# Reshaping a minibinder against a tautomerase

The target is a tautomerase enzyme, and the surface its binder covers is a stretch of strands bordered by helices. Aromatic side chains and leucines lie there among charged groups and exposed backbone. The binder is a helical miniprotein of 81 residues.

Target sequence: MASIIHCDIAMDEDDCEKLQRIIQGNILKIAEALAGDLQWYSQNAQLVPNSFHVISIQPSDDYRFKMLYDFSWNLFNPCLDLNETFKRREEVLFQVSPGALVFAVIDNARPSPADEL

Starting binder: SELERLEKEKRRLLKEFERLVKRFEKLAKYMSKEEKEKSEEFIRILEAMKGEADIKEFVEKFKKILKKFEKLLDEVERRAQ

Here is the predicted structure of the unmutated complex.
């Protein structure tokens, strides 16, 4: 499943500051995908609401852009006497299509609770 | 410099983490189910922390959690003697 932000944009858009504003204003729509596999490390890891921040956007190759971003997550585990907040920095590629920003995240590796399918 | 000191401490803490995982593997046969689950959760948390963006926060928080994991292993080892 690719993560997509729908917006009024032409495929040749290359203004990184404009792209950053669009993404920052819509980042909650793709936040779970941008957090990646956090829950695979701990069931008690929770995203901090509204913590996603675009740090920079730079052109990459072949009409793709590299987005550097960070977000925060909480770990609350009283059995281990842990109550901590962490900040994670990641990068992701995206490309501009007519009317959309398409992010290259890996999201089909999550286990299915219905292993029978 | 301060940055060099923090980077050296980060490498030391990661090496100590590897040693604690090996201690866990040796002590696992003496552990209760709850102790194994707690140890495995510590390991998962410490792995997730490798992505911490701030090296000073990494050193402070990783060391704190590593000490809690080590304390659990010490208790199991004392009981097994």
């Amino acid at each position: 499943m690719a993560s997509i932000i729908h917006c009024d944009i032409a495929m040749d858009e290359d203004d990184c500051e404009k792209l950053q504003r669009i993404i920052q204003g819509n980042i909650l729509k793709i936040a779970e995908a941008l957090a990646g596999d956090l829950q695979w490390y701990s069931q008690n890891a929770q995203l901090v609401p509204n913590s996603f921040h675009v740090i920079s956007i730079q052109p990459s190759d072949d009409y793709r852009f590299k987005m550097l971003y960070d977000f925060s997550w909480n770990l609350f585990n009283p059995c281990l006497d842990l109550n901590e907040t962490f900040k994670r920095r990641e990068e992701v590629l995206f490309q501009v299509s007519p009317g959309a920003l398409v992010f290259a995240v890996i999201d089909n590796a999550r286990p299915s609770p219905a292993d029978e399918l | 410099s301060e940055l060099e000191r923090l980077e050296k401490e980060k490498r030391r803490l990661l090496k100590e983490f590897e040693r604690l995982v090996k201690r866990f593997e040796k002590l696992a046969k003496y552990m209760s189910k709850e102790e194994k689950e707690k140890s495995e959760e510590f390991i998962r948390i410490l792995e997730a922390m490798k992505g911490e963006a701030d090296i000073k926060e990494f050193v402070e928080k990783f060391k704190k959690i590593l000490k809690k994991f080590e304390k659990l292993l010490d208790e199991v080892e004392r009981r097994a003697q």

At the outset, the binder's second helix lies across target Y41, W73, L75, L80 and F86. The following loop hydrogen-bonds to the backbone of target K87, and the third helix forms salt bridges with target D81 and E84.

Every binding outcome here is judged from a computed structure, not measured. Each step changes the binder and is compared with the parent, the best design so far.

## Step 1: E47F

Binder E47, on the second helix, rests against target Y41. With phenylalanine here, predicted affinity is about the same, and the parent stays. The ring also reaches target P113 and L117, but the contacts do not explain why this brings no gain.

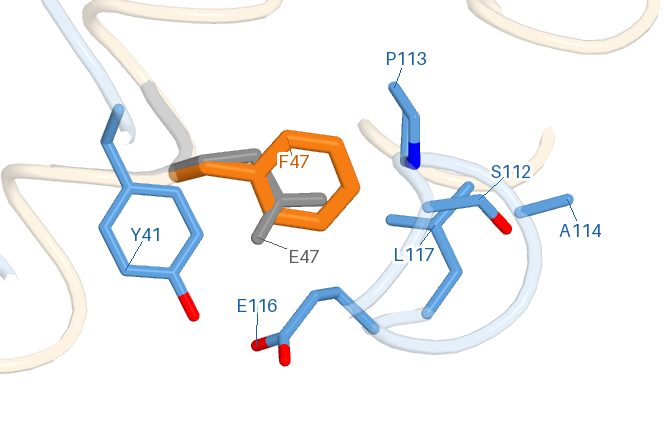
E47F near target Y41, P113 and L117, with the old binder laid onto the new pose, the old side chain gray, the new one orange and target residues blue. The close-ups each come from a single predicted structure, whose polar contacts are dashed; the discussion ignores those that don't recur across predictions.

## Step 2: A48G

Binder A48 sits against target Y41 and W73. Removing its methyl group is predicted to weaken binding, so the change is dropped. Glycine only grazes target Y41, and the cost may reflect lost nonpolar contact or glycine's poor helix-forming tendency.

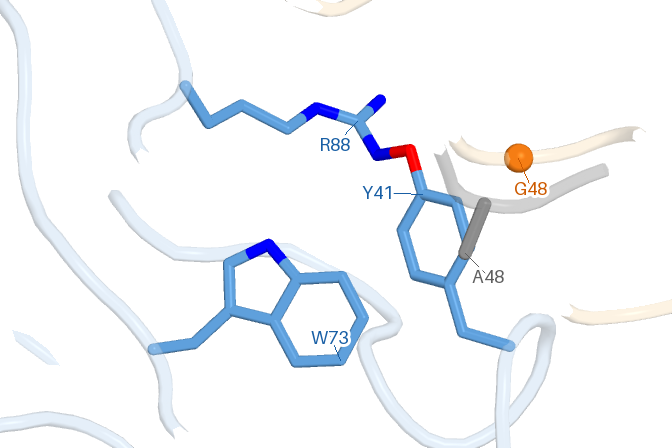
A48G beside target Y41, W73 and R88.

## Step 3: A48G and M49A

The same glycine now comes with a trimming of binder M49, which touches target F86. Predicted affinity increases, and the pair becomes the parent.

Binder A49 still meets target F86, G48 skims target Y41, W73 and R88, and binder I45 gains contact with target L82. Since glycine alone is unfavorable, M49A makes the difference in this background, perhaps by letting the helix settle closer. Whether it needs the glycine is untested.

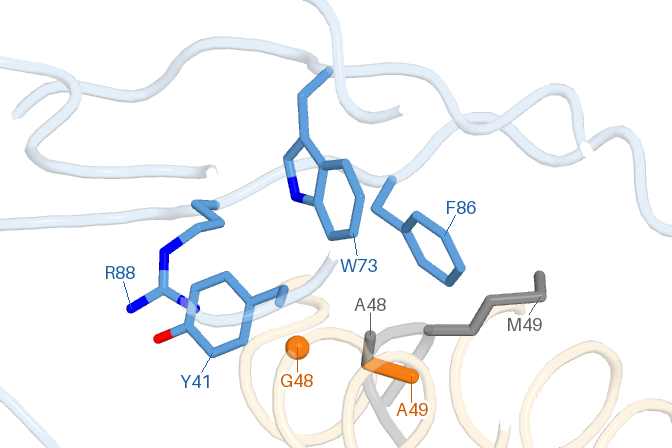
A48G and M49A with target Y41, W73, F86 and R88.

## Step 4: R44K and E47D

Binder R44 and E47 both lean on target Y41, and each is shortened while keeping its charge. Together the changes are predicted to weaken binding, and neither is kept. Lysine retains target Y41 and hydrogen-bonds to the backbone of target Q39, while aspartate makes no lasting contact. Lost reach may matter, though the two effects cannot be separated.

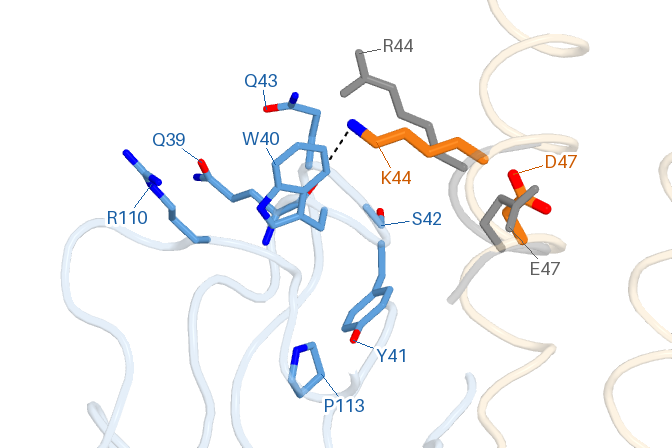
R44K and E47D near target Q39, W40 and Y41.

## Step 5: E47F

Phenylalanine again replaces binder E47 beside target Y41, now in a parent carrying G48 and A49. This time predicted affinity increases, and the change is carried forward.

The ring lies among target W40, Y41, P111, P113 and E116. Binder R44 gains a hydrogen bond to the backbone of target W40, while binder E41 loses its bond to target S42. Aromatic rings and prolines suit a phenyl group, and the smaller neighbors probably help it nestle there. A neutral change can be worth revisiting once its surroundings differ.

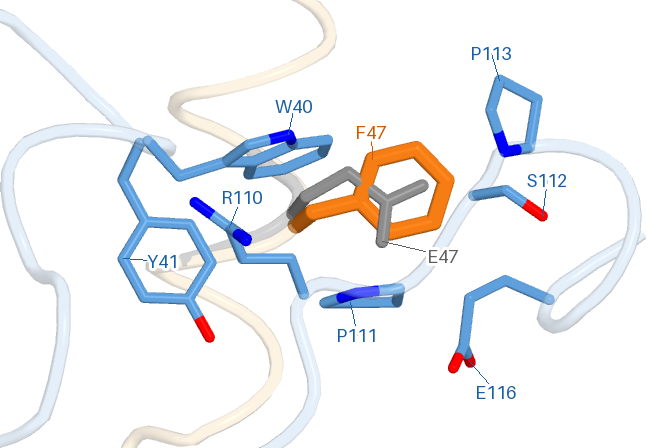
E47F among target W40, Y41, P111, P113 and E116.

## Step 6: Q81N

Binder Q81 ends the chain and has no stable contact with the target. Asparagine leaves predicted binding essentially unchanged and is not adopted. It finds no partner either. The bond from binder R44 to the target W40 backbone disappears, suggesting that it is dispensable.

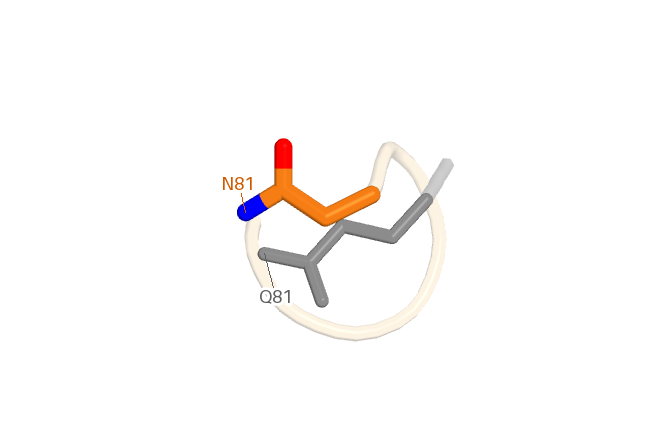
Q81N, with no target residue close enough to draw.

## Step 7: E4A

Binder E4, on the first helix, does not engage the target. Predicted affinity holds level with alanine, so the parent stands. Alanine also stays off the interface, and a contact between binder V21 and target L117 lapses without apparent cost.

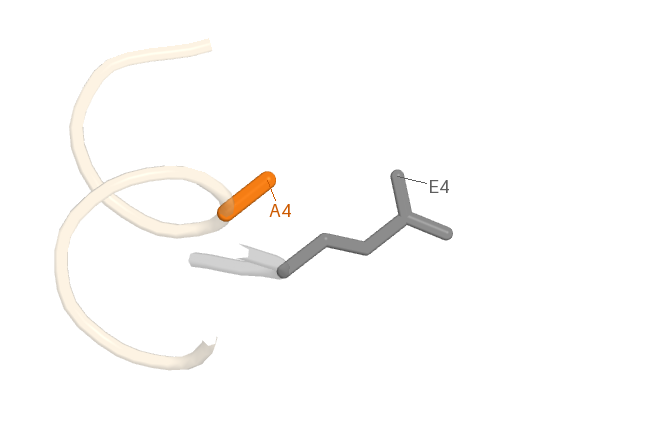
E4A, with no target residue within drawing range.

## Step 8: I45L and K68R

Binder I45 touches target L75 and L82. On the third helix, binder K68 also touches target L82 and bonds to both the side chain and backbone of target D81. With leucine and arginine in their places, predicted affinity decreases, and the pair is discarded.

Arginine preserves the links to target D81, and leucine meets target S42 and L75, but neither retains target L82. Uncovering that hydrophobic side chain is a plausible cause, although neither change is tested alone.

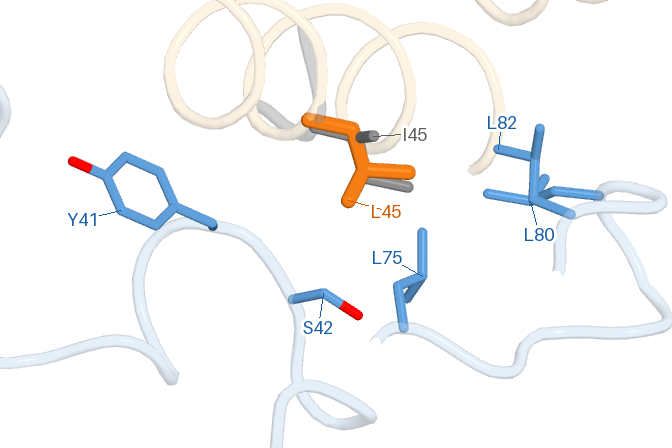
I45L with target S42, L75, L80 and L82.

## Step 9: R44F and K50N

Binder R44 lies against target W40 and Y41 and bonds to the W40 backbone, while binder K50 forms a salt bridge with target E116. Replacing both makes little difference to predicted affinity, and the parent remains.

Phenylalanine keeps both aromatic neighbors without the hydrogen bond, and asparagine merely brushes target S112. Either the lost polar links matter little or the changes offset each other.

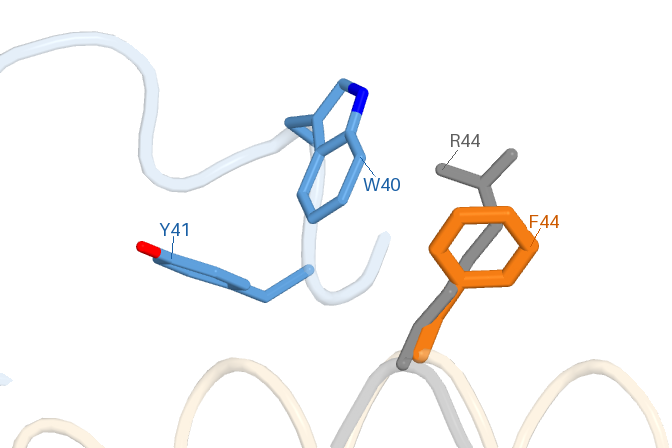
R44F beside target W40 and Y41.

## Step 10: R44I

Here binder R44, next to target W40 and Y41, alone becomes isoleucine. The change is predicted to weaken binding and is set aside. Isoleucine touches only target Y41, and binder F47 loses both target rings. Arginine and phenylalanine offer flat groups that reach target W40, which a short, branched side chain seems unable to do.

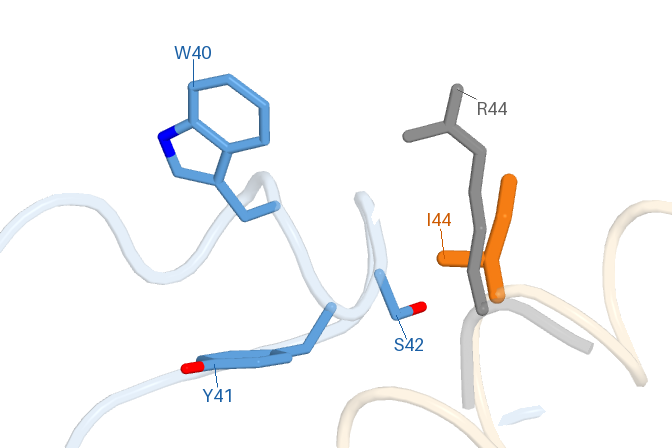
R44I near target W40, Y41 and S42.

## Step 11: G48W

Binder G48 lies just within reach of target Y41, W73 and R88. With tryptophan, predicted affinity decreases sharply, so glycine stays. The indole contacts those same residues, but binder F47 and R44 lose interactions with target W40, and binder F42 loses target L82. Its bulk probably props the helix away from the surface.

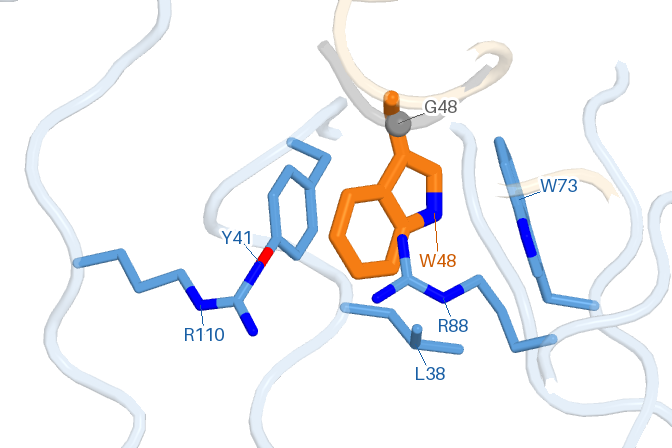
G48W among target Y41, W73 and R88.

## Step 12: E60K

Binder E60, on the third helix, has no regular partner on the target. Reversing its charge has no clear effect on predicted binding and is not retained. Lysine likewise makes no lasting contact, which probably explains the tolerance, although binder F17 now reaches target L117.

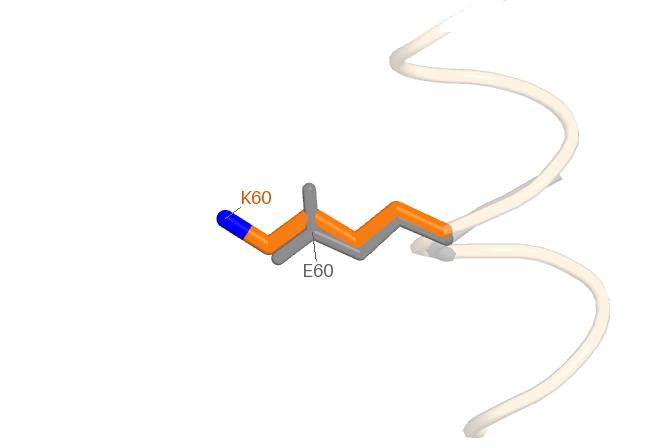
E60K, with no target residue near enough to show.

## Step 13: E18L

From the first helix, binder E18 touches target L117. Leucine gives much the same predicted affinity, leaving the parent in place. It hardly reaches target L117, which loses binder V21 and gains binder K50, while binder F47 loses target E116. Contacts at this end of the target appear easily traded.

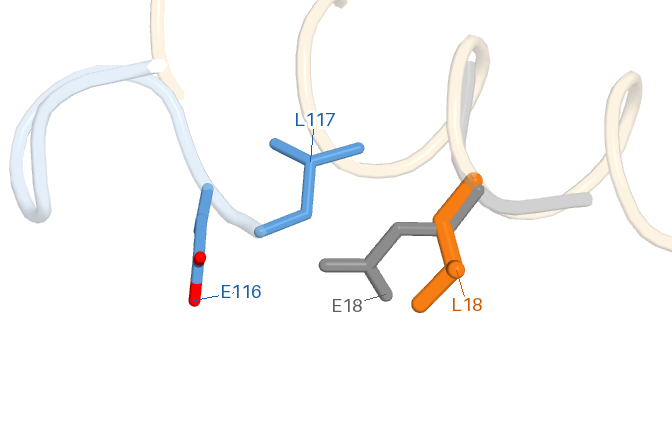
E18L beside target E116 and L117.

## Step 14: G48V

Valine replaces binder G48, which lightly contacts target Y41, W73 and R88. This is predicted to weaken binding greatly and is rejected. Valine presses against target Y41 and W73, but binder R44 and F47 again lose interactions with target W40. Even a modest branched side chain seems to disturb the helix's seating.

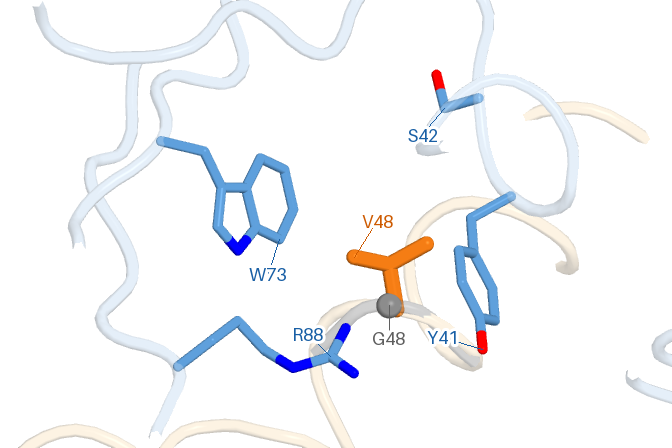
G48V with target Y41, W73 and R88.

## Step 15: F42W

Binder F42, on the second helix, covers target L80 and L82. Enlarging it to tryptophan is predicted to strengthen binding, and this design becomes the parent.

The indole meets the same leucines and probably covers them more fully. Elsewhere, binder E52 gains target F86, while binder K64 and K68 lose some contact with target E84 and D81 but keep their salt bridges.

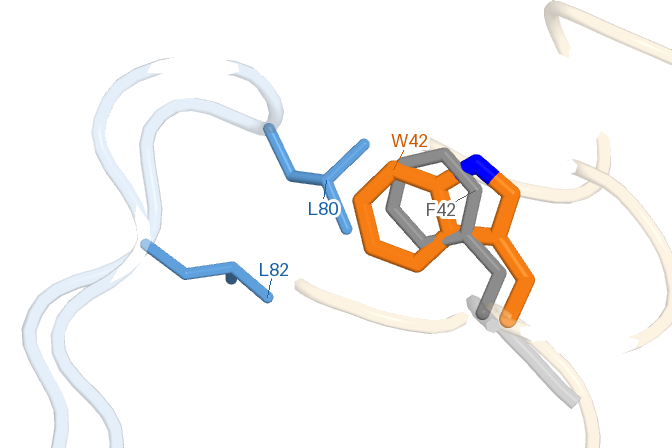
F42W against target L80 and L82.

## Step 16: K50I and A53Q

Binder K50 pairs with target E116. In the loop, binder A53 touches target R89 and shares a backbone hydrogen bond with target K87. Isoleucine and glutamine together bring a large decrease in predicted affinity, and both are dropped.

Glutamine keeps alanine's contacts, but isoleucine gives up the salt bridge and only skims target P113 and L117. Binder E52 also stops resting on target K87, and binder E18 leaves target L117. Step 9 tolerates losing that bridge, so a disturbed loop may contribute, but neither change can be singled out.

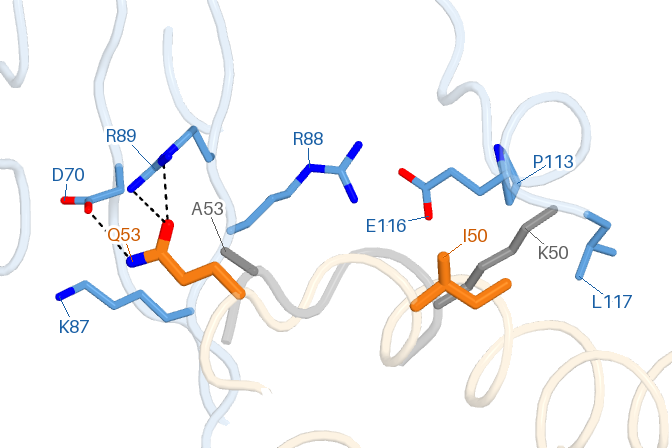
A53Q and K50I with target K87, R89, P113, E116 and L117.

## Step 17: A49L

Binder A49 faces target F86. When it becomes leucine, predicted affinity decreases steeply, so alanine is retained. Leucine still touches target F86, and new hydrogen bonds form elsewhere to target S42 and R88. However, binder I45 loses target L82 and binder F47 loses target Y41. As with the original methionine, bulk here seems to cost the neighbors their fit.

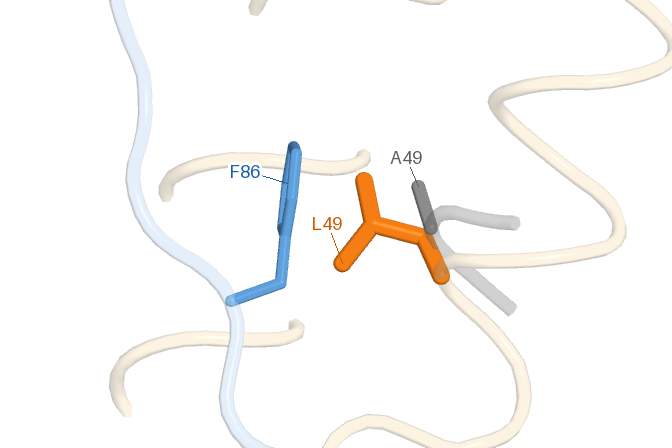
A49L beside target F86.

## Step 18: G48K

Lysine takes the place of binder G48, close to target Y41, W73 and R88. The change is predicted to weaken binding severely and is not kept. The modelled complex is too uncertain for its contacts to be read. Crowding would fit the valine and tryptophan results, and repulsion from target R88 might add to it.

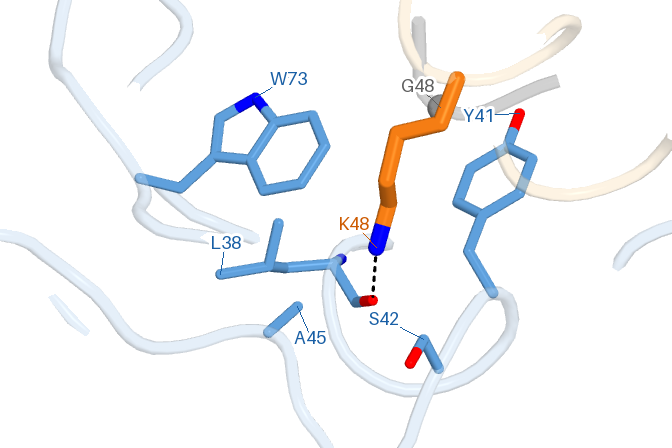
G48K near target Y41, S42 and W73.

## The resulting design

The best design is that of step 15, carrying F42W, E47F, A48G and M49A. Its interface is modelled with confidence, and its predicted binding is far stronger than that of the starting binder.

Final binder: SELERLEKEKRRLLKEFERLVKRFEKLAKYMSKEEKEKSEEWIRILFGAKGEADIKEFVEKFKKILKKFEKLLDEVERRAQ

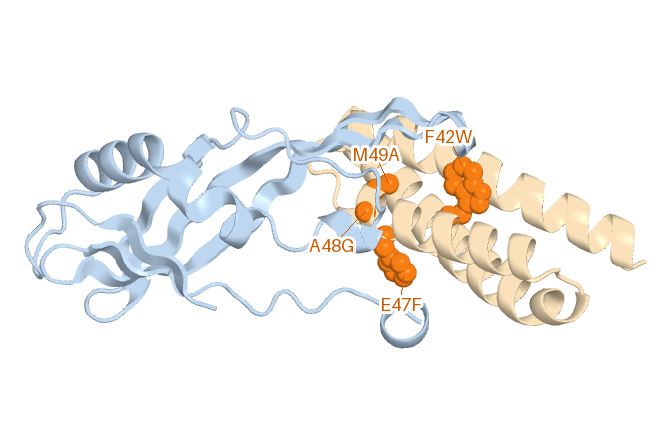
The whole final complex, with the target pale blue, the binder pale orange and side chains that differ from the start as orange spheres.

## What this target wants from a binder

The predictions favor a second helix that combines large aromatic residues with very small ones. Binder W42 covers target L80 and L82, binder I45 spans target L75 and L82, and binder F47 sits among target W40, Y41 and P113. That phenylalanine helps only in the background with binder G48 and A49. Binder position 44 appears to need a side chain that reaches target W40, as arginine does.

Polar contacts frame this center. Binder E52 and A53 bond to the backbone of target K87, and binder K61 to that of target T85. Binder K50, K64 and K68 pair with target E116, E84 and D81, respectively, though their individual contributions are untested.

The predictions argue against bulk at binder positions 48 and 49, isoleucine at 44, and changes that pull the binder off target W40 or L82. They favor a larger side chain only where its neighbors can keep their hold on these hydrophobic patches.